A binder for this site on a YpoC-like domain-containing protein from Bacillaceae faces a problem of mixed chemistry. The helical surface sets acidic side chains beside basic ones, with aromatic and aliphatic groups close by. Covering it means stripping water from charged groups, a cost that suitable partners can repay, while also fitting the nonpolar stretches between them.

The target sequence is: MELHVPFALDHPFFHELIKSPLVITADITLFSNEISHYSGRGGKRPWNEPRQSVQSLYSGWVGLEEEISEAFKKRDKSAIRASMRKGTGLFLHLLFWSNGQAVTLARFPDISGLTVKPANCGERIQFLVDRPELFHSFIQLRELMDEQYKHFLVNLTKKK

The starting binder, a nanobody, is: QVQLQESGGGLVQAGGSLRLSCAGSGRTSSLDRMAWFRQAPGKEREFVSSINLGDGIIVYRDSVKGRFTIARDNAANAVYLQMNSLKPEDTAVYYCAARSYDEPYYYWGQGTQVTVSS

Modelled complex:
């Protein structure tokens, strides 16, 4: 895939993940759906169907969490950084798609416009990007994932 | 400090059912998630199902949703995986795993073989 990063996704921490995308399902590949969207190309827009797409993202997280756990167990700095980048990217998809929106990094870490989000989310995601190698960052990522998914499920019941 | 013991695996014909059990022992008070993973020969280990021990939120891999049911025993740190409508593609070693909220590492059982014949 030719690397052309739309301005909305142009954050250096995530360039590696755009080059080597994480596949979640046949229809969900991190940043690839957003790249097609922001480039004006057709394609699936999973954020428009969050009931299914958010569940798929969270299911992918449980598997990825195991990968991150193994990297920390081995104390493999390269694997920790790579897997934590995947996890942080996955959290951003969970966050934005929970709100029915495509991911945008244009105002990162400012996500004050999102309604369904963890407390202090902007500061917490900035810390993950600043210090992805820390054990505390991994614990924080787990908390963000679990909090976001719980908030999403609660928000679904309120619409009934 | 946590030991996990799986049981219930075996050989079954396609369309059949099996129930896997996993019992936890040792320092189990900090566990906040129990999960099932599986690994077929020559493939990477993959997530199957999980249950959050605090809030009861359950997650399934898409390919098992509607066929598999995870449940826990409130009196123990034990989980079950009821597997119905089994397919040959479900053949794998099934592993019980547990996560502690204060540690980065998963605890793992030794695995139990599930074989589904056509």
């Amino acid at each position: 895939m030719e690397l052309h990063v739309p301005f909305a996704l142009d954050h250096p921490f995530f360039h590696e993940l755009i080059k080597s995308p994480l596949v979640i399902t046949a229809d969900i590949t991190l940043f690839s759906n957003e790249i097609s969207h922001y480039s004006g190309r057709g394609g699936k827009r999973p954020w428009n169907e969050p009931r299914q797409s958010v569940q798929s993202l969270y299911s992918g997280w449980v598997g990825l969490e195991e990968e991150i756990s193994e990297a920390f167990k081995k104390r493999d700095k390269s694997a920790i950084r790579a897997s934590m980048r995947k996890g942080t990217g996955l959290f951003l998809h969970l966050l934005f798609w929970s709100n029915g929106q495509a991911v945008t990094l244009a105002r990162f870490p400012d996500i004050s416009g999102l309604t369904v989000k963890p407390a202090n989310c902007g500061e917490r995601i900035q810390f993950l990007v600043d210090r992805p190698e820390l054990f505390h960052s991994f614990i924080q990522l787990r908390e963000l994932m679990d909090e976001q998914y719980k908030h999403f499920l609660v928000n679904l019941t309120k619409k009934k | 400090q946590v030991q996990l013991q799986e049981s219930g695996g075996g050989l079954v014909q396609a369309g059949g059912s099996l129930r896997l059990s996993c019992a936890g022992s040792g320092r189990t008070s900090s566990l906040d998630r129990m999960a099932w993973f599986r690994q077929a020969p020559g493939k990477e280990r993959e997530f199957v199902s999980s249950i959050n021990l605090g809030d009861g939120i359950i997650v399934y891999r898409d390919s098992v949703k509607g066929r598999f049911t995870i449940a826990r025993d409130n009196a123990a740190n034990a989980v079950y995986l009821q597997m119905n409508s089994l397919k040959p593609e479900d053949t794998a070693v099934y592993y019980c795993a547990a996560r502690s909220y204060d540690e980065p590492y998963y605890y793992w059982g030794q695995g139990t073989q599930v074989t589904v014949s056509s």

All structures and binding outcomes here come from computation, and none has been measured. Residues are numbered sequentially along each chain, without an antibody numbering scheme. Every swap is in the binder, and each variant is compared with the template, the best design up to that point.

## Variant 1: R33P and Y101W

In CDR1, R33 forms salt bridges with target E65 and D146 and a hydrogen bond to target Y58. In CDR3, Y101 only grazes target R142. With proline and tryptophan in their places, the variant comes out far behind in the prediction, and no reliable binding arrangement emerges. Proline can neither pair with carboxylates nor donate a hydrogen bond, so losing the arginine is the likelier cause, though the bulkier tryptophan may contribute.

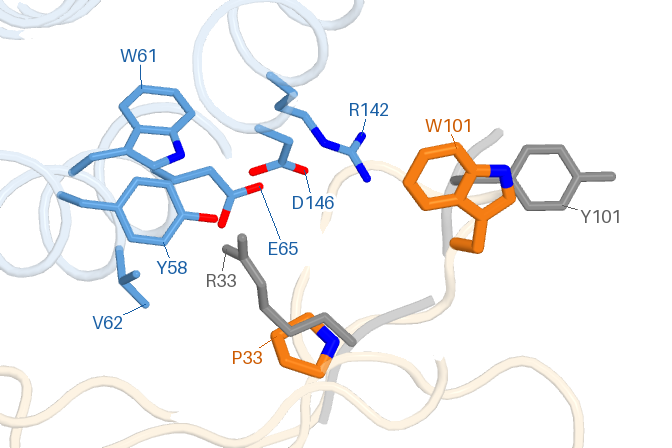
R33P and Y101W beside target Y58, E65, R142 and D146, with old side chains in gray, new ones in orange and target residues in blue. Dashes in these pictures mark polar contacts in a single prediction; the text follows the consensus of the predictions, so the two can differ.

## Variant 2: Y101F and Y105L

Both swaps replace CDR3 tyrosines: Y101 at the edge of target R142, and Y105, which rests against target F72 and K73. The prediction puts the variant about level with the template, which is retained. F101 remains marginal, L105 touches only K73, and binder R33 adds contact with target V62. Neither the hydroxyl at 101 nor the ring at 105 appears essential.

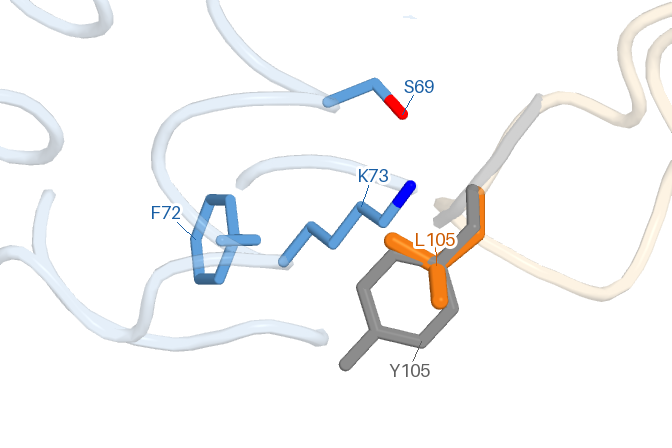
Y105L beside target S69, F72 and K73.

## Variant 3: R33K, I58T and Y106I

R33K changes the type of cation facing target Y58, E65 and D146. I58, in CDR2, has no lasting target contact, while Y106, in CDR3, lies against target E65 and hydrogen-bonds to it. The combination is computed to be unfavorable. K33 keeps the arginine's polar links, T58 stays clear of the target, and I106 trades E65 for target E66 and S69. Lysine may hold the acids less well than a broad guanidinium group does, but the contacts single out no cause.

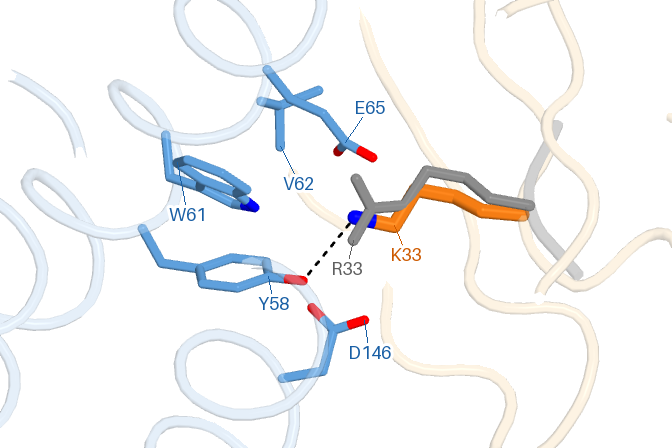
R33K among target Y58, V62, E65 and D146.

## Variant 4: S50T and P104E

S50, in CDR2, brushes target V62. P104, in CDR3, sits against target F135 and F138, and its backbone hydrogen-bonds to target S69. This pair comes out behind in the prediction, although both new residues keep the old partners. A plausible reason is that E104 puts a carboxylate against aromatic rings, where it sheds water without gaining a countercharge.

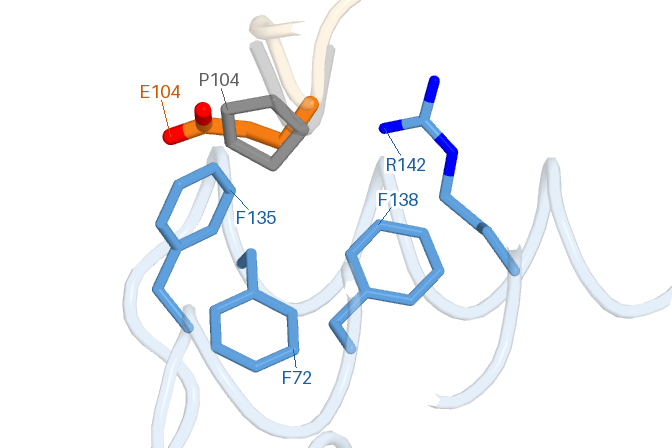
P104E beside target F72, F135, F138 and R142.

## Variant 5: D55E, R99D and E103N

D55, in CDR2, pairs with target K150. In CDR3, R99 bridges target E65 and D146 while lying against the like-charged target R142, to which E103 makes a backbone hydrogen bond. The three swaps are computed to be highly unfavorable, leaving the complex without a dependable model. The charge reversal at 99 is the chief suspect, since aspartate would face two acids that previously had a cation between them.

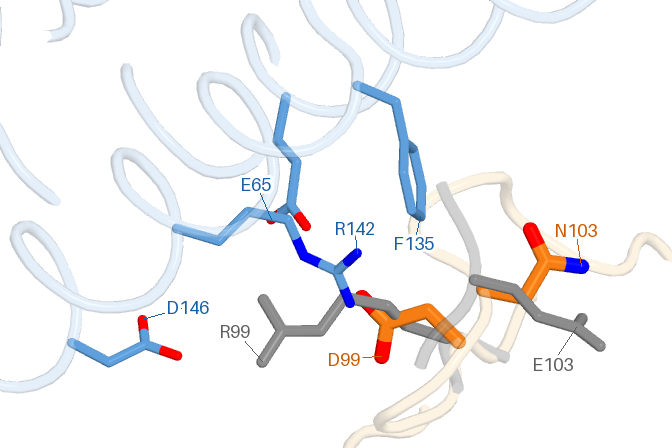
R99D and E103N, laid onto the template's pose, near target E65, F135, R142 and D146.

## Variant 6: R33K and R99H

Here both arginines that pair with target E65 and D146 are replaced. In the prediction, the variant falls far behind. K33 keeps its salt bridge only to E65, and H99 hydrogen-bonds to E65 and touches target R142. Neither now pairs with D146. Histidine is shorter than arginine and mostly neutral, so the acidic pair is probably left poorly compensated.

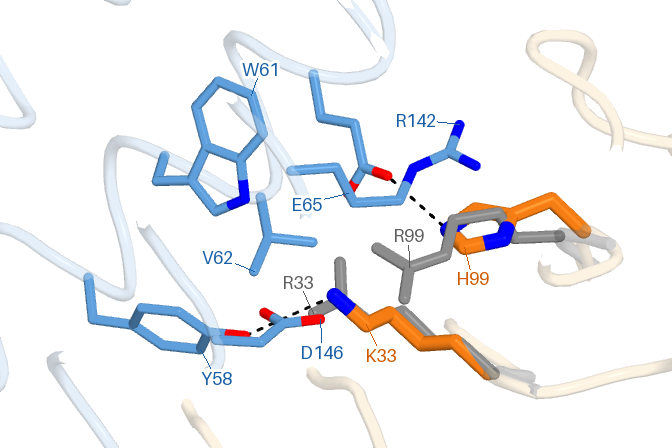
R33K and R99H near target Y58, E65, R142 and D146.

## Variant 7: Y105L and Y106P

Y105 covers target F72 and K73, and Y106 is hydrogen-bonded to target E65. With leucine and proline here, the variant comes out ahead in the prediction and becomes the template.

L105 meets target S69 and K73, while P106 just reaches S69. Elsewhere, binder R45 gains a salt bridge to target E70, the backbone of P104 exchanges S69 for target R142, and R33 lets go of target Y58 and D146. Since Y105L made little difference in variant 2, the proline may be what matters, perhaps by restraining the loop, but it is never tried alone.

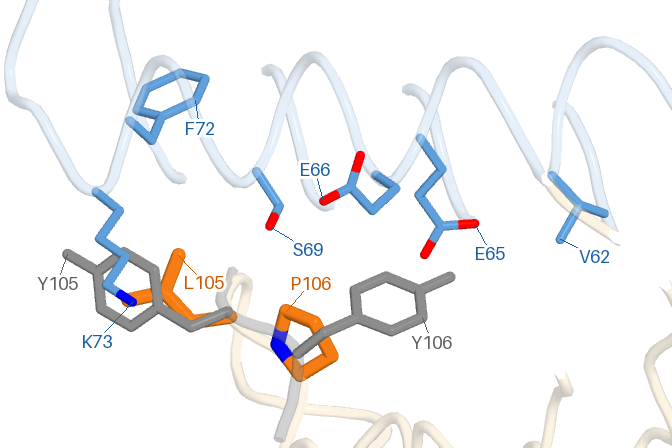
Y105L and Y106P beside target E65, E66, S69, F72 and K73.

## Variant 8: I57K and R99N

I57, in CDR2, nestles against target Y149, K150 and L153, and R99 still links target E65 and D146. The computed effect of these swaps is strongly unfavorable, and the binder finds no convincing placement. Either could be responsible: lysine would bring a positive charge to a largely nonpolar contact beside K150, and asparagine lacks arginine's reach and charge.

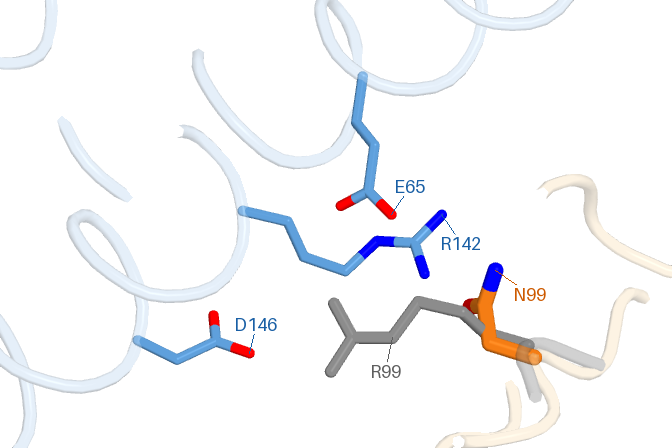
R99N, laid onto the template's pose, near target E65, R142 and D146.

## Variant 9: P104I and L105K

P104 now contacts target F135, F138 and I139, with a backbone bond to target R142, and L105 lies along target S69 and K73. The variant finishes behind in the prediction. I104 touches target S69, F72, F135 and F138, and its backbone bonds to S69. K105 touches only K73, and binder R45 loses target E70. Placing lysine against lysine may cost more than any gain in nonpolar contact, so the result says little against isoleucine itself.

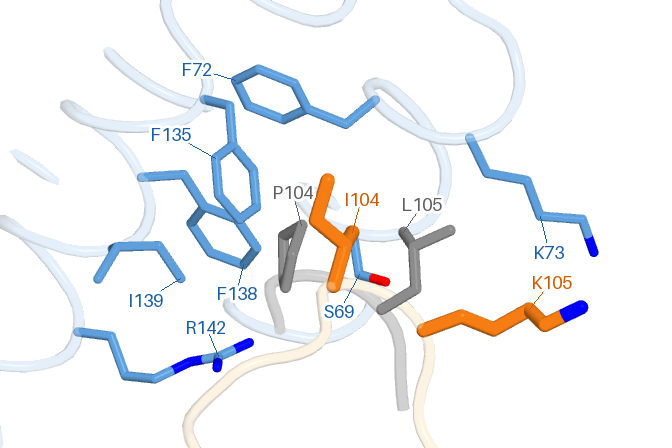
P104I and L105K among target S69, F72, K73, F135 and F138.

## Variant 10: S100V and P104V

S100, in CDR3, binds target R142 through its backbone, as does P104 from its seat against target F135, F138 and I139. Valine at both positions is computed to be favorable, and this becomes the new template.

V100 preserves the bond to R142, and the backbone of binder Y101 adds another. V104 fits against target F72, F135 and F138. It also bonds through its backbone to target S69, and unlike proline it has an amide hydrogen to offer. A compact nonpolar group seems to suit this aromatic cluster, although the two valines share the credit.

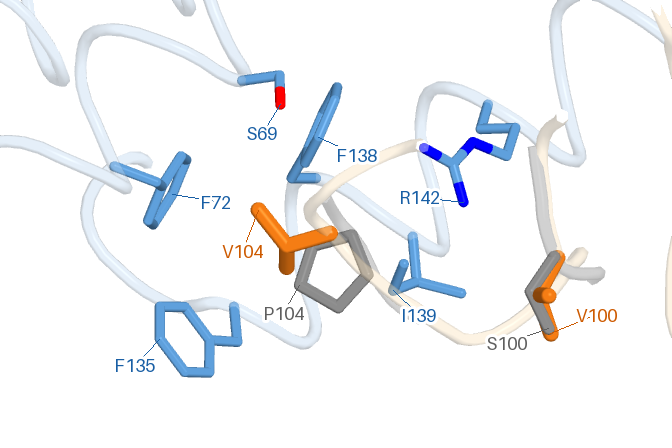
P104V and S100V near target S69, F72, F135, F138 and R142.

## Variant 11: V100D and V104P

V100 holds target R142 by its backbone, and V104 occupies the aromatic cluster. Introducing aspartate and restoring proline leaves the variant behind in the prediction. D100 makes the same backbone bond but no salt bridge to R142. P104 bonds to target S69 and R142 and touches target I139 in place of F72. The backbone links from binder Y60 to target S59 and from binder Y101 to R142 disappear. The loss could reflect a poorer fit at 104, an unpaired charge at 100, or both.

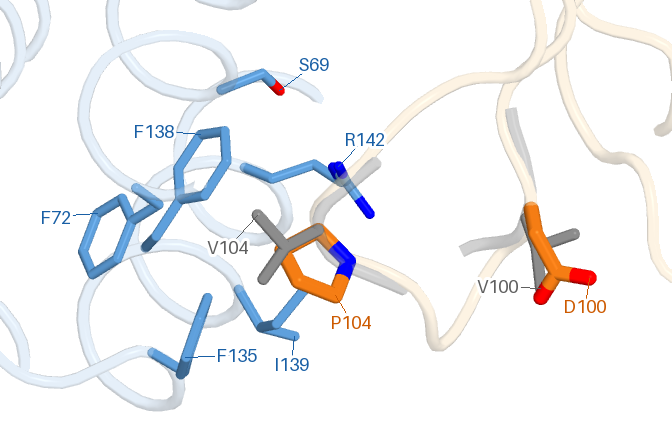
V104P and V100D near target S69, F72, F135, F138, I139 and R142.

## Variant 12: S50A, N52S and D102L

These positions are peripheral. In CDR2, S50 skims target V62 and N52 has no consistent partner, while D102 in CDR3 lightly touches target I139 and R142. The prediction places the variant ahead, and all three swaps enter the template.

A50 and S52 make no regular target contact, and L102 brushes target I139, R142 and E143. Binder D55 regains its salt bridge to target K150, which had lapsed, while Y101 loses its bond to R142. Removing an acid near E143 may help, but these faint contacts do not clearly explain the gain.

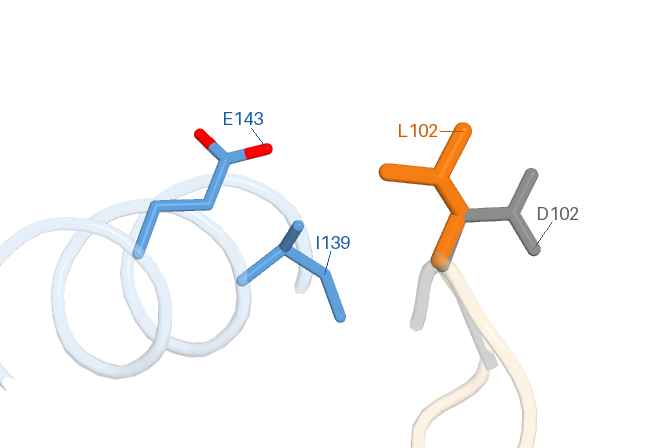
D102L beside target I139 and E143.

## Variant 13: E103Y, V104D and P106T

E103 makes a backbone bond to target R142, V104 lies against target F72, F135 and F138, and P106 grazes target S69. Together the swaps are computed to be very unfavorable. Y103 keeps the backbone bond. D104 hydrogen-bonds to S69 and retains only F135 among the rings, and T106 drifts from the target. Binder R45 also loses target E70, and L105 loses target K73. As in variant 4, an acid in the aromatic cluster is a likely burden, perhaps compounded by a looser loop.

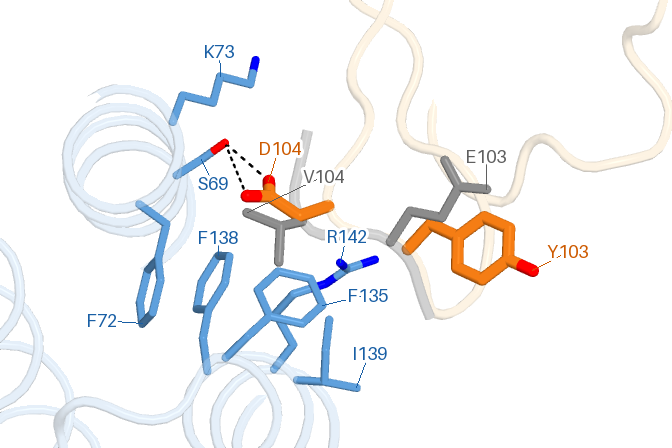
V104D and E103Y near target S69, F72, F135, F138 and R142.

## Variant 14: R33M and E103D

R33 now has just its salt bridge to target E65, and E103 bonds to target R142 through the main chain. This variant lands far behind in the prediction, with no trustworthy docked structure. Methionine keeps much of arginine's length but none of its charge, which seems a more serious change than shortening the acid at 103.

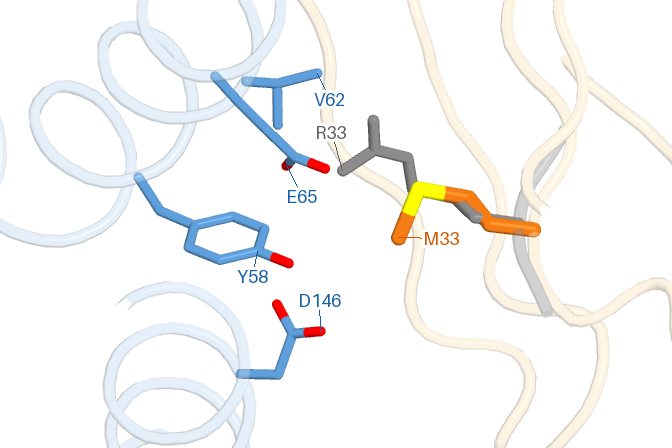
R33M, laid onto the template's pose, near target Y58, V62, E65 and D146.

## Variant 15: R33M and D55W

Both swaps replace salt-bridging residues, R33 opposite target E65 and D55 opposite target K150. The computed result is again strongly unfavorable. M33 makes only glancing contact with target Y58, and W55 leans on K150. Nonpolar contact apparently cannot replace the lost ion pairs. The recurrence of R33M points toward position 33, though D55W may add to the damage.

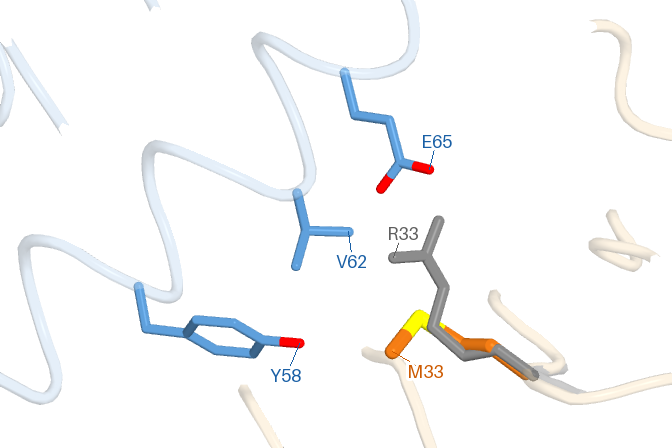
R33M beside target Y58, V62 and E65.

## Variant 16: R99Y and V104N

R99 spans target E65 and D146, and V104 rests among target F72, F135 and F138. With tyrosine and asparagine, the variant comes out far behind in the prediction, and its position on the target cannot be assigned with confidence. The swaps probably mismatch both regions, withdrawing a cation from the acids and offering a polar amide to the rings.

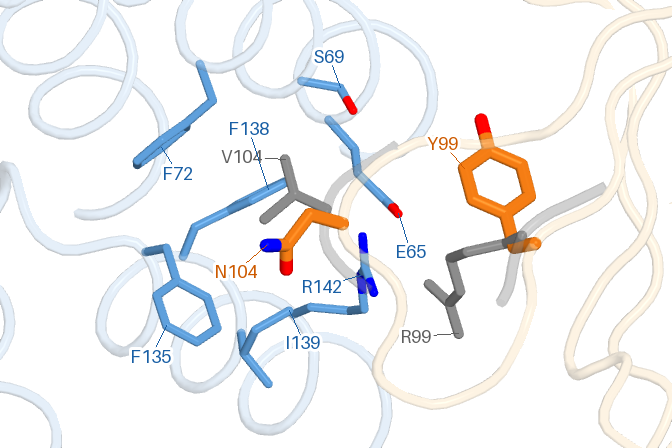
V104N and R99Y, laid onto the template's pose, near target E65, F72, F135, F138 and D146.

## What the target asks of a binder

The best design overall is variant 12, which carries S50A, N52S, S100V, D102L, P104V, Y105L and Y106P. It comes out far ahead of the starting nanobody in the prediction, and its interface is modelled with confidence.

Its sequence is: QVQLQESGGGLVQAGGSLRLSCAGSGRTSSLDRMAWFRQAPGKEREFVSAISLGDGIIVYRDSVKGRFTIARDNAANAVYLQMNSLKPEDTAVYYCAARVYLEVLPYWGQGTQVTVSS

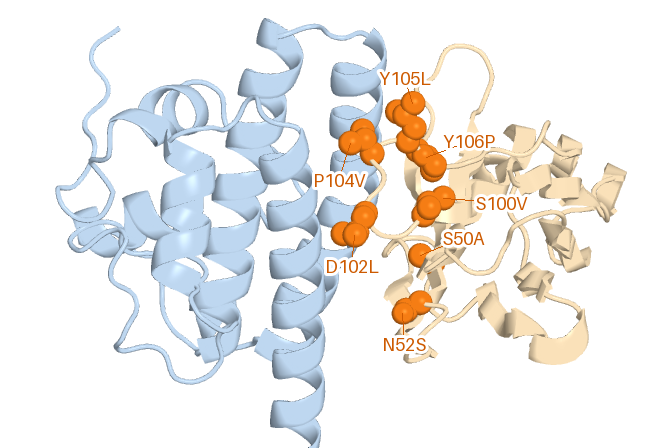
The final complex, with the target in pale blue, the binder in pale orange and side chains that differ from the start as orange spheres.

The predictions favor arginine at binder positions 33 and 99, both paired with target E65 and the latter also with D146, despite the nearby target R142. Every variant replacing either one falls behind, though always with other swaps present. They also favor a compact nonpolar residue at 104, with valine in the best design meeting target F72, F135 and F138. The CDR3 backbone supplies hydrogen bonds to target S69 and R142. Leucine suffices at 105, and the favored loop has valine at 100, leucine at 102 and proline at 106, whose separate contributions are unresolved.

Around this center, the modelled interface pairs binder D55 with target K150 and sets binder I57 against target Y149, K150 and L153. Binder V59 meets target Y58 and S59. Several framework residues take part but are never varied: R45 pairs with target E66 and E70, F37 and W108 flank E66, F47 covers target S59 and V62, and Y60 and D62 hydrogen-bond to target Q55, S56 and S59.

The predictions argue against removing the positive charges from the acidic patch, putting acids or polar amides into the aromatic cluster, and placing lysine at 57 or 105, where it would face one of the target's own.